A minibinder for an ASCH domain protein, change by change

One tyrosine stands out in this site, because the binder meets it with both the end of a helix and the tail that follows. It belongs to our target, an ASCH domain-containing protein from the Patescibacteria group. The structures and outcomes here are all computed, not measured in an assay.

The target sequence is: MKADISIGFASNLVPLILDGSKTLTYRIGDKYDFLQVGDEVDMRDSSNDKVFSKVKIVEKDYTIFKDLPTDKVGHEVYSSKEEQRATFEKYYGEVKDDDKILILGFTVIEKY

The starting design, an 80-residue minibinder, is: GYSPEELRLARRVQRLNQEAMRPLITGALGTPEERRRFERLLAEAIEAYREASRFPRLARRFADQSQRVRELLAEVRGAQ

Modelled complex:
Amino acid sequence: MKADISIGFASNLVPLILDGSKTLTYRIGDKYDFLQVGDEVDMRDSSNDKVFSKVKIVEKDYTIFKDLPTDKVGHEVYSSKEEQRATFEKYYGEVKDDDKILILGFTVIEKY
Amino acid sequence: GYSPEELRLARRVQRLNQEAMRPLITGALGTPEERRRFERLLAEAIEAYREASRFPRLARRFADQSQRVRELLAEVRGAQ
């Protein structure tokens, strides 16, 4: 649990993080609850486990899936709640309206 | 106790969870084939948890395990 010190991303998101257009991530579960604003953390490409950057956490918030916006600035835009649900189901297998969602905002401080 | 259907579903999720966790225990995750098998086992366990969640008592009982398996699937597939 605490040994997981990097945040994994789908490979296609790596360029968006590196160019600064993606500055938010949404997470189900408690794996990243230990991260706090001001923490530095490695970002990992989940397809090959390669760490590609270090970021600083600049925002931390919680919501539930039902209330999660589809068009929040800094995150990929979903065309509808239905598409957002389908995407979460793709990555997590299932998503429930009352799932707690961690929102982490970050800025890149080092690229590898 | 549990009804016969609840018992069947509870036994199924427990078995599938045990099978899905085994690669983490054994370390059999080093090859692309092993990772794909792990992904399939995780997805199967999640489907079983979803079926069991039709029964509120099972949904509550397995909530933490289901969340952990869903997190693991996202680690394998990547997340946004």
């Amino acid at each position: 649990m605490k040994a997981d010190i990097s945040i994994g991303f789908a490979s296609n998101l790596v360029p968006l993080i590196l160019d600064g257009s993606k500055t938010l991530t949404y997470r189900i579960g408690d794996k990243y609850d230990f991260l706090q604003v001001g923490d530095e953390v490695d970002m990992r490409d989940s397809s090959n486990d390669k760490v590609f950057s270090k970021v600083k956490i600049v925002e931390k918030d919680y919501t539930i899936f039902k209330d999660l916006p589809t068009d929040k600035v800094g995150h990929e835009v979903y065309s509808s709640k239905e598409e957002q649900r389908a995407t979460f189901e793709k990555y997590y297998g299932e998503v429930k309206d009352d799932d707690k969602i961690l929102i982490l905002g970050f800025t890149v401080i080092e690229k590898y | 106790g549990y009804s016969p259907e609840e018992l069947r579903l509870a036994r199924r999720v427990q078995r599938l969870n045990q099978e899905a966790m085994r690669p983490l225990i054994t370390g059999a995750l080093g090859t692309p084939e092993e990772r794909r098998r792990f992904e399939r086992l995780l997805a199967e366990a999640i489907e079983a948890y979803r079926e069991a969640s039709r029964f509120p008592r099972l949904a509550r009982r397995f909530a933490d395990q289901s969340q952990r398996v869903r997190e693991l699937l996202a680690e394998v597939r990547g997340a946004q």

That tyrosine is target Y91. The binder's third helix lies between two stretches of the target, G29 to Y32 and K90 to E94, with the second helix contributing at the edge. The tail, binder residues 78 to 80, reaches target A10, K22 and T25. Each candidate is built on and compared with the working design, meaning the best so far.

We begin with Q14K and I46A. Binder Q14, on helix 1, has no steady target contact, while I46, on helix 2, rests against target G93. Following these changes, the target is predicted to be bound far more weakly, and the binder has no reliable placement. Lost packing at 46 is a plausible cause, though the pair cannot be separated.

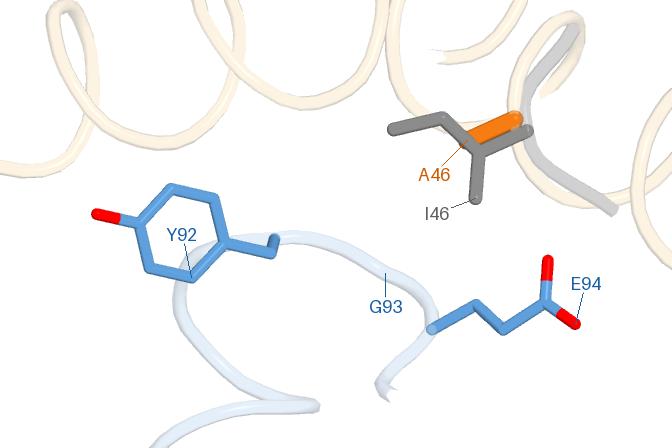
I46A near target Y92, G93 and E94, with the old side chain gray, the new one orange and target residues blue. Only one of the repeated predictions is pictured each time, with dashes for its possible hydrogen bonds; the text follows the consensus of the predictions, so the two can differ.

Next, Q80W replaces the binder's terminal glutamine, which sits among target L13, H75, E76, Y78 and Y91, hydrogen bonding to Y78 and, through its backbone, to K22 and T25. In our computational screen, this weakens binding. The tryptophan reaches target Y26, T87 and F88, but the K22 backbone bond gives way to one with R27, and binder L73 leaves target Y92. The bulky ring probably shifts the tail and helix.

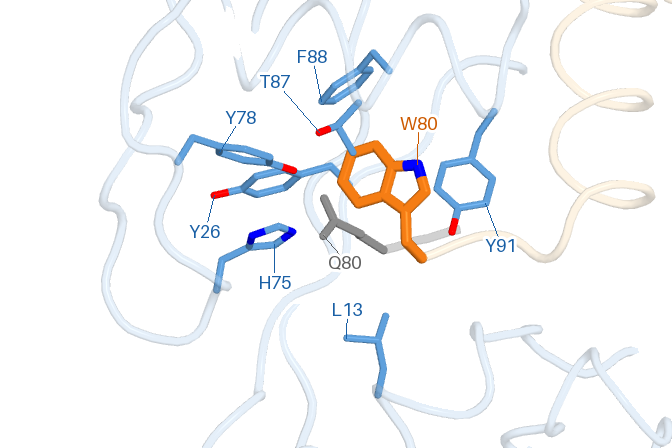
Q80W among target L13, Y26, H75, Y78, F88 and Y91.

R35Q comes paired with R77W. Binder R35, on helix 2, forms a salt bridge with target D49; R77, on helix 3, hydrogen bonds to the target K90 backbone and lies against Y91. Scoring the pair suggests much poorer predicted binding. No dependable pose emerges, and the loss of either arginine could be responsible.

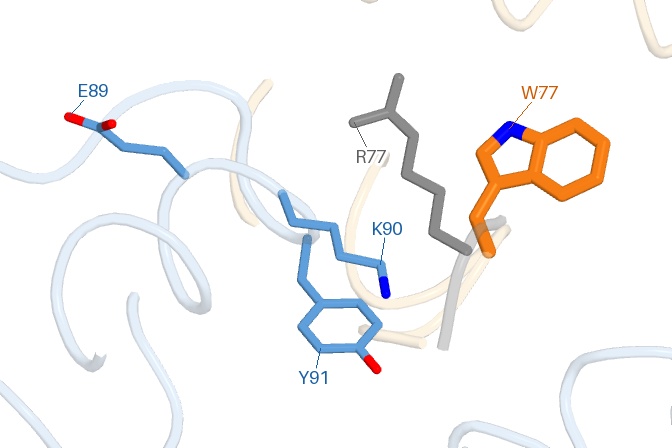
R77W laid onto the earlier pose, beside target E89, K90 and Y91.

A74E and G78P alter helix 3 and the start of the tail. Binder A74 shares a backbone hydrogen bond with target Y91 and touches Y92, while G78 only grazes target F9, A10, S46 and Y91. With both changes, the target is expected to be bound far less well. The placement becomes uncertain. Glutamate may crowd the tyrosines, or proline may forbid a backbone shape that glycine allows.

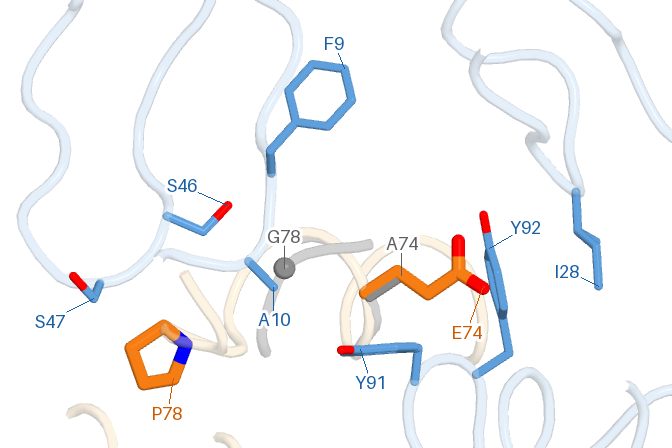
A74E and G78P laid onto the earlier pose, near target F9, A10, Y91 and Y92.

I46E puts a carboxylate where the binder's isoleucine meets target G93. The screen predicts a large loss of binding, with no trustworthy pose. A glycine leaves its backbone exposed for a nonpolar side chain to cover, and glutamate is probably poor at that, especially near the acidic target E94.

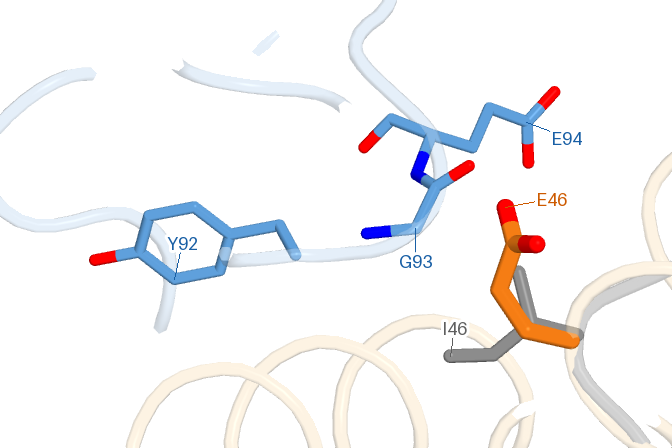
I46E laid onto the earlier pose, facing target Y92, G93 and E94.

One turn along helix 2, R50K replaces an arginine that leans on target E94. Scoring this change suggests better binding in the model, and it enters the working design. The lysine keeps both the positive charge and the E94 contact, so the contacts do not explain the gain.

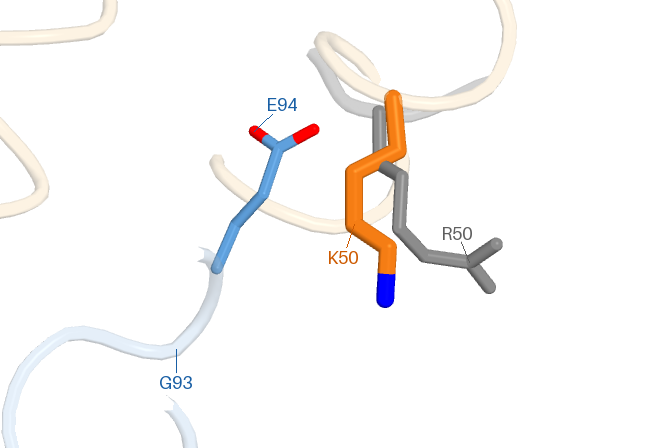
R50K beside target G93 and E94.

Now take R11E with Q80A. Binder R11, on helix 1, has no steady partner, while Q80 here touches target L13, H75 and Y91 and hydrogen bonds to E76 and Y78. Following these changes, the target is predicted to be bound better, and both are carried forward with K50. E11 finds no steady partner either. A80 keeps the backbone bonds to target K22 and T25, adds one to H75, and still touches Y91. A small side chain may let the terminus seat better, but neither change is tested alone.

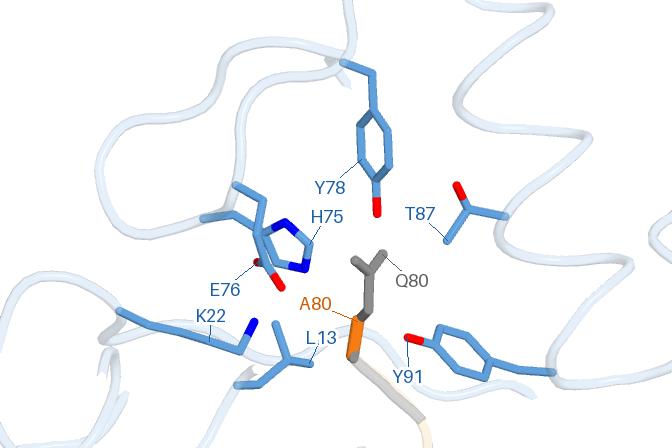
Q80A among target K22, H75, E76, Y78 and Y91.

L73F enlarges a helix 3 leucine that rests on target Y92. Computationally, it weakens binding sharply. The phenylalanine touches target Y91, Y92 and G93, but binder R77 loses its packing against Y91. The ring seems to gain its contacts at a neighbour's expense.

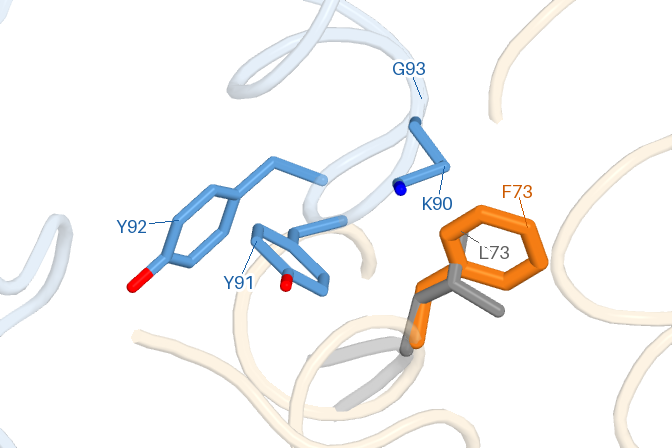
L73F against target K90, Y91, Y92 and G93.

Another candidate combines E71I and A80R. Binder E71, on helix 3, lies against target G29 and K31 and hydrogen bonds to the D30 and K31 backbone; A80 holds target K22, T25 and H75 through its own backbone. Scoring points to far poorer predicted binding. I71 retains only G29, a contact that binder Q67 loses. R80 gains a salt bridge with target E76, and the backbone bond to target A10 slips from binder A79 to G78. The new bridge apparently cannot offset the lost hydrogen bonds, the shifted tail, or both.

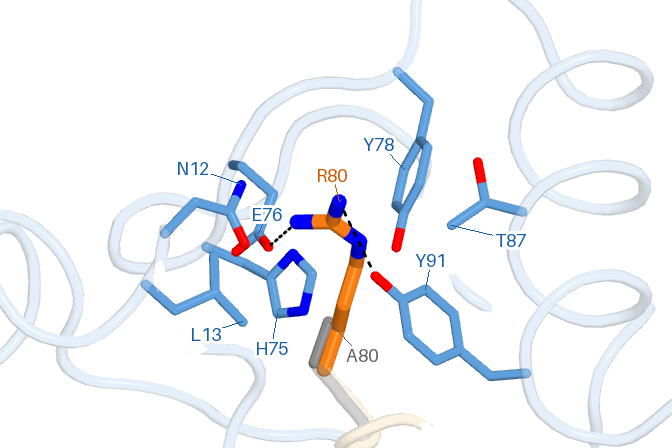
A80R among target L13, H75, E76 and Y91.

A80R is also tried with E75Q. Besides the terminal alanine against target Y91, this replaces a helix 3 glutamate that forms salt bridges with target K31 and R44 and a hydrogen bond with Y32. After these changes, the target is expected to be held much more weakly. The binder cannot be placed with confidence. Neutral glutamine cannot form those bridges, although the arginine may contribute too.

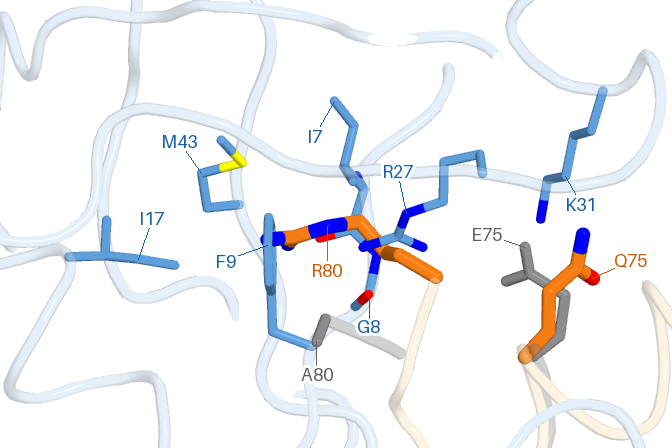
A80R and E75Q laid onto the earlier pose, near target G8, F9, R27 and K31.

R70N and E71N change adjacent helix 3 residues. Binder R70 lies along target Y92 and E94, hydrogen bonds to the E94 backbone and pairs with D99, while E71 holds the target backbone at D30 and K31. Our screen predicts much weaker binding and leaves the pose unresolved. Asparagines are probably too short, and lack the charges, to hold these two sides of the site.

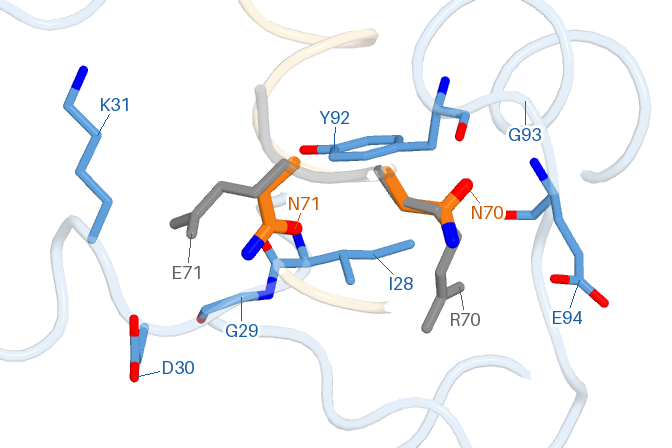
R70N and E71N laid onto the earlier pose, near target D30, K31, Y92 and E94.

V76A and A79R come next. Binder V76, on helix 3, just brushes target S46; A79, in the tail, shares a backbone hydrogen bond with target A10 and touches R27. Scoring them suggests a steep fall in modelled binding, without a credible pose. An arginine near target R27 could bring crowding and repulsion, though the valine's part is unknown.

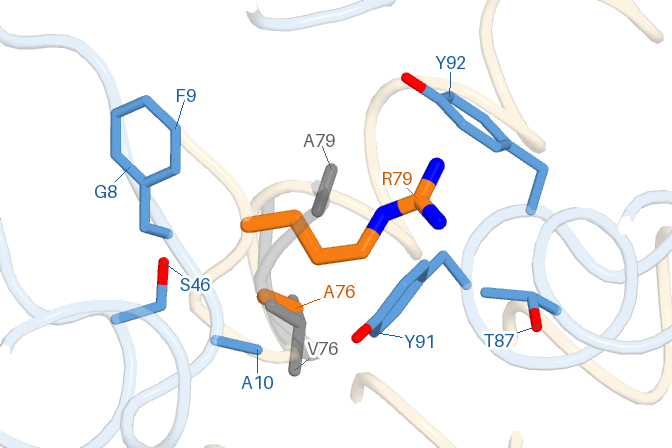
A79R and V76A laid onto the earlier pose, near target F9, A10, S46 and Y91.

R77M replaces the binder arginine that bonds to the target K90 backbone and flanks Y91. Following this change, the target is predicted to be bound far worse, and no clear pose is found. Methionine offers a long chain for packing but no side-chain hydrogen bond donor, so the arginine's charged head likely matters. The earlier R77W candidate fits that reading.

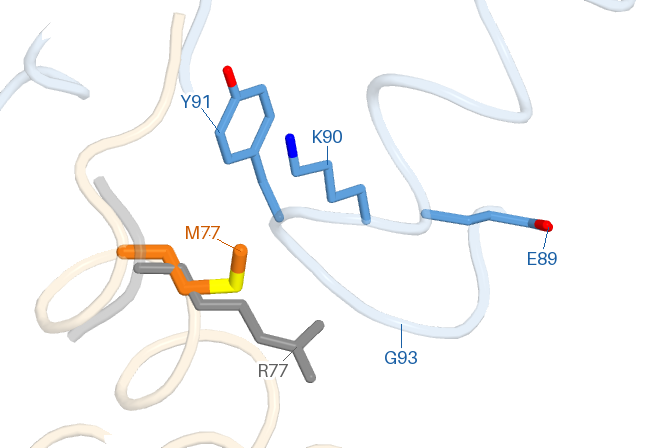
R77M beside target E89, K90, Y91 and G93.

L73E puts an acid in place of the binder leucine on target Y92. In the screen, predicted binding drops greatly, and the arrangement of the complex is uncertain. Burying a charge against the tyrosine is probably costly. Together with L73F, this suggests a need for a nonpolar side chain of moderate size.

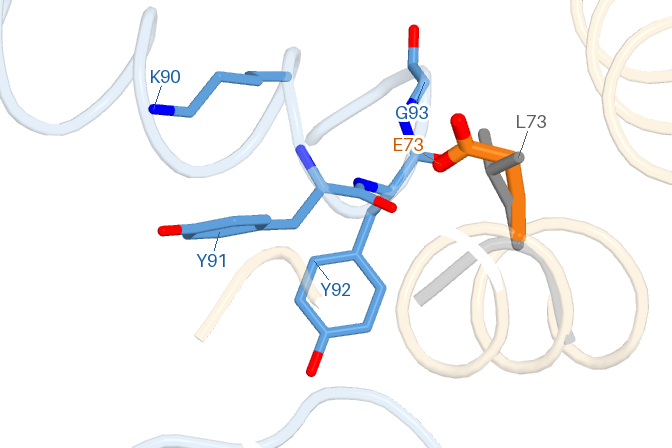
L73E laid onto the earlier pose, against target Y91, Y92 and G93.

R70Q with E75R alters the binder residues that pair with target D99 on one side and K31 and R44 on the other. Scoring the pair predicts much poorer binding, with no settled placement. Glutamine gives up the charge suited to D99, and arginine would face two positive target residues; either could be enough.

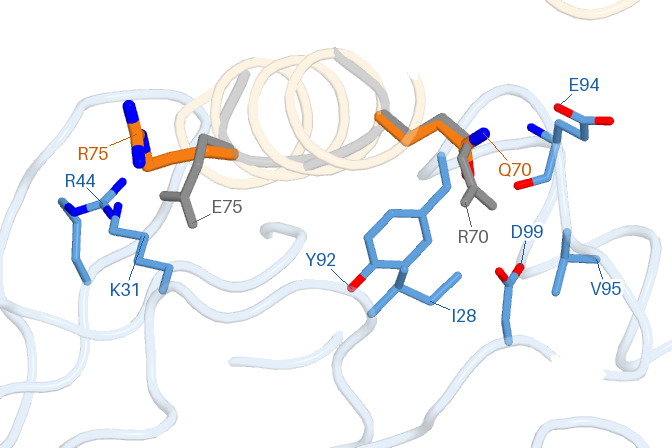
R70Q and E75R laid onto the earlier pose, near target K31, R44, E94 and D99.

E75I changes only the binder glutamate that engages target K31, Y32 and R44. With it, the target is expected to be bound much less tightly, and no pose is convincing. Isoleucine can make none of those polar interactions. Glutamine and arginine also lack the negative charge, which is likely what this position needs.

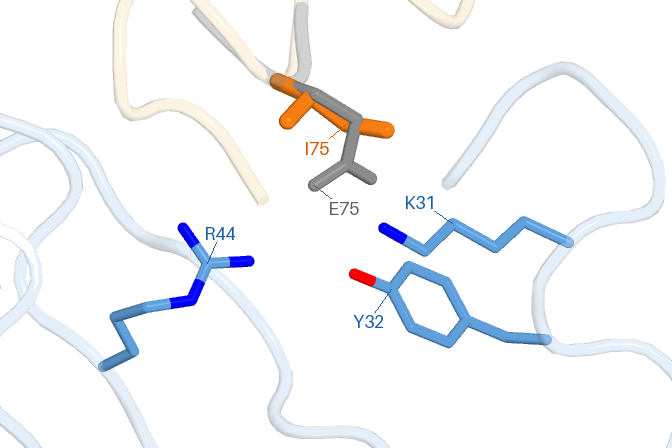
E75I laid onto the earlier pose, facing target K31, Y32 and R44.

I46A with A80Q trims the binder isoleucine on target G93 and restores glutamine where alanine touches target Y91. The computed result is far weaker binding. A46 has no steady contact. Q80 regains target L13 and Y78 but loses the backbone bond to H75. The bond to target A10 again moves from binder A79 to G78, and binder E75 gains a backbone bond to target S46. Both the lost packing and the rearranged tail may contribute.

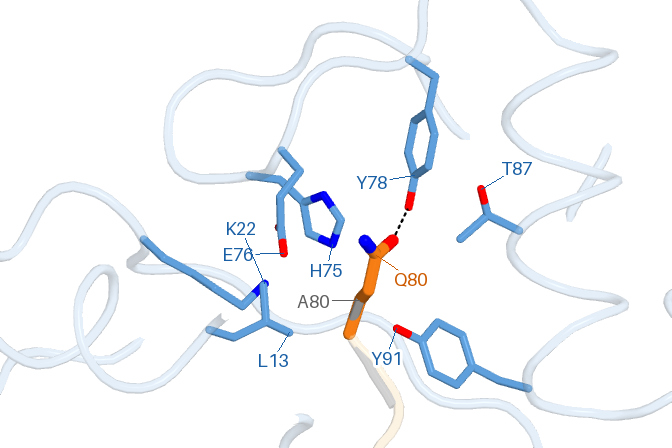
A80Q among target L13, K22, H75, Y78 and Y91.

I46A is then paired with R22N, so the binder residue on target G93 changes alongside a helix 1 arginine with no steady contact. Scoring this candidate suggests much poorer predicted binding. Neither new residue holds the target steadily, though binder E75 again picks up target S46. All three candidates containing I46A fare badly, which implicates the lost G93 packing without isolating it.

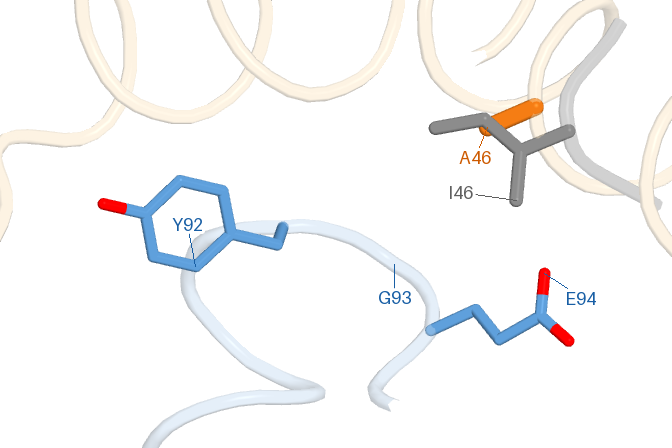
I46A opposite target Y92, G93 and E94.

R70L replaces the binder arginine that spans target Y92, E94 and D99. Following this change, the target is predicted to be bound far more weakly, and the pose is unreliable. Leucine might still cover the tyrosine, but it cannot supply the hydrogen bond or salt bridge. As with asparagine and glutamine here, the missing reach and charge are the likely trouble.

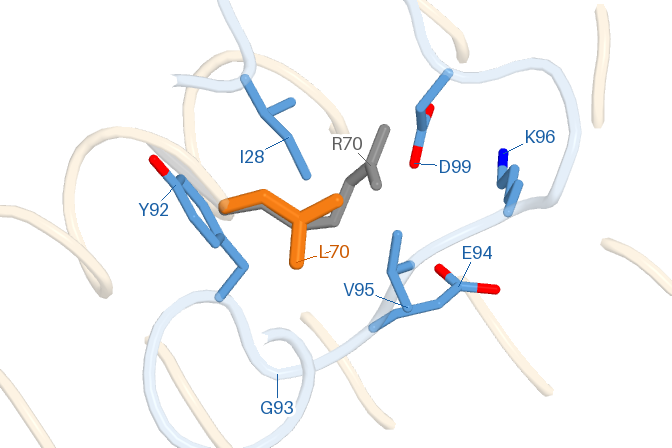
R70L laid onto the earlier pose, near target Y92, E94, K96 and D99.

The best design overall carries R11E, R50K and Q80A. It is predicted to bind far better than the start, and its interface is modelled with confidence.

Its sequence is: GYSPEELRLAERVQRLNQEAMRPLITGALGTPEERRRFERLLAEAIEAYKEASRFPRLARRFADQSQRVRELLAEVRGAA

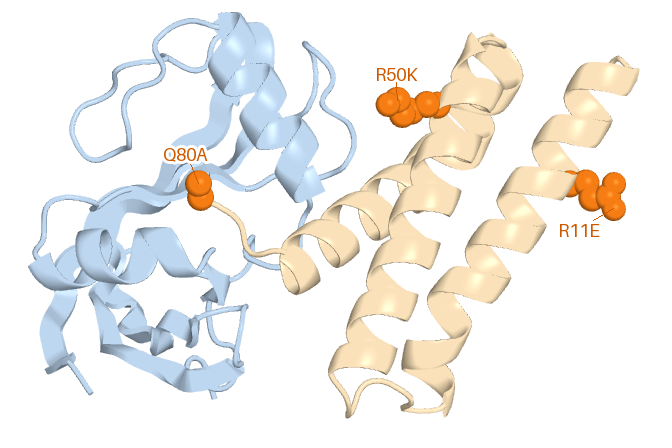
The whole final complex, with the target pale blue, the binder pale orange and side chains that differ from the start as orange spheres.

For this target, the predictions favor an interface carried by helix 3, with charges matched to each side of the site. Binder position 70 wants an arginine reaching target E94 and D99, position 75 a glutamate for target K31, Y32 and R44, and position 77 an arginine for the target K90 backbone and Y91. Moderate nonpolar side chains complete the fit, with binder L73 on target Y92 and binder I46 on target G93. Lysine is preferred to arginine at binder position 50. On the weaker evidence of paired changes, the predictions also favor keeping binder E71 for the target D30 and K31 backbone, and small residues at 74, 78, 79 and 80, where the binder's own backbone approaches the target.

The things to avoid, on these predictions, are neutralizing or reversing those helix 3 charges, putting acids at binder positions 46 or 73, and adding bulk at 73 or in the tail; shrinking I46 also looks unfavorable. Larger side chains can reach new target residues and still lower predicted binding, apparently by disturbing contacts the binder already makes.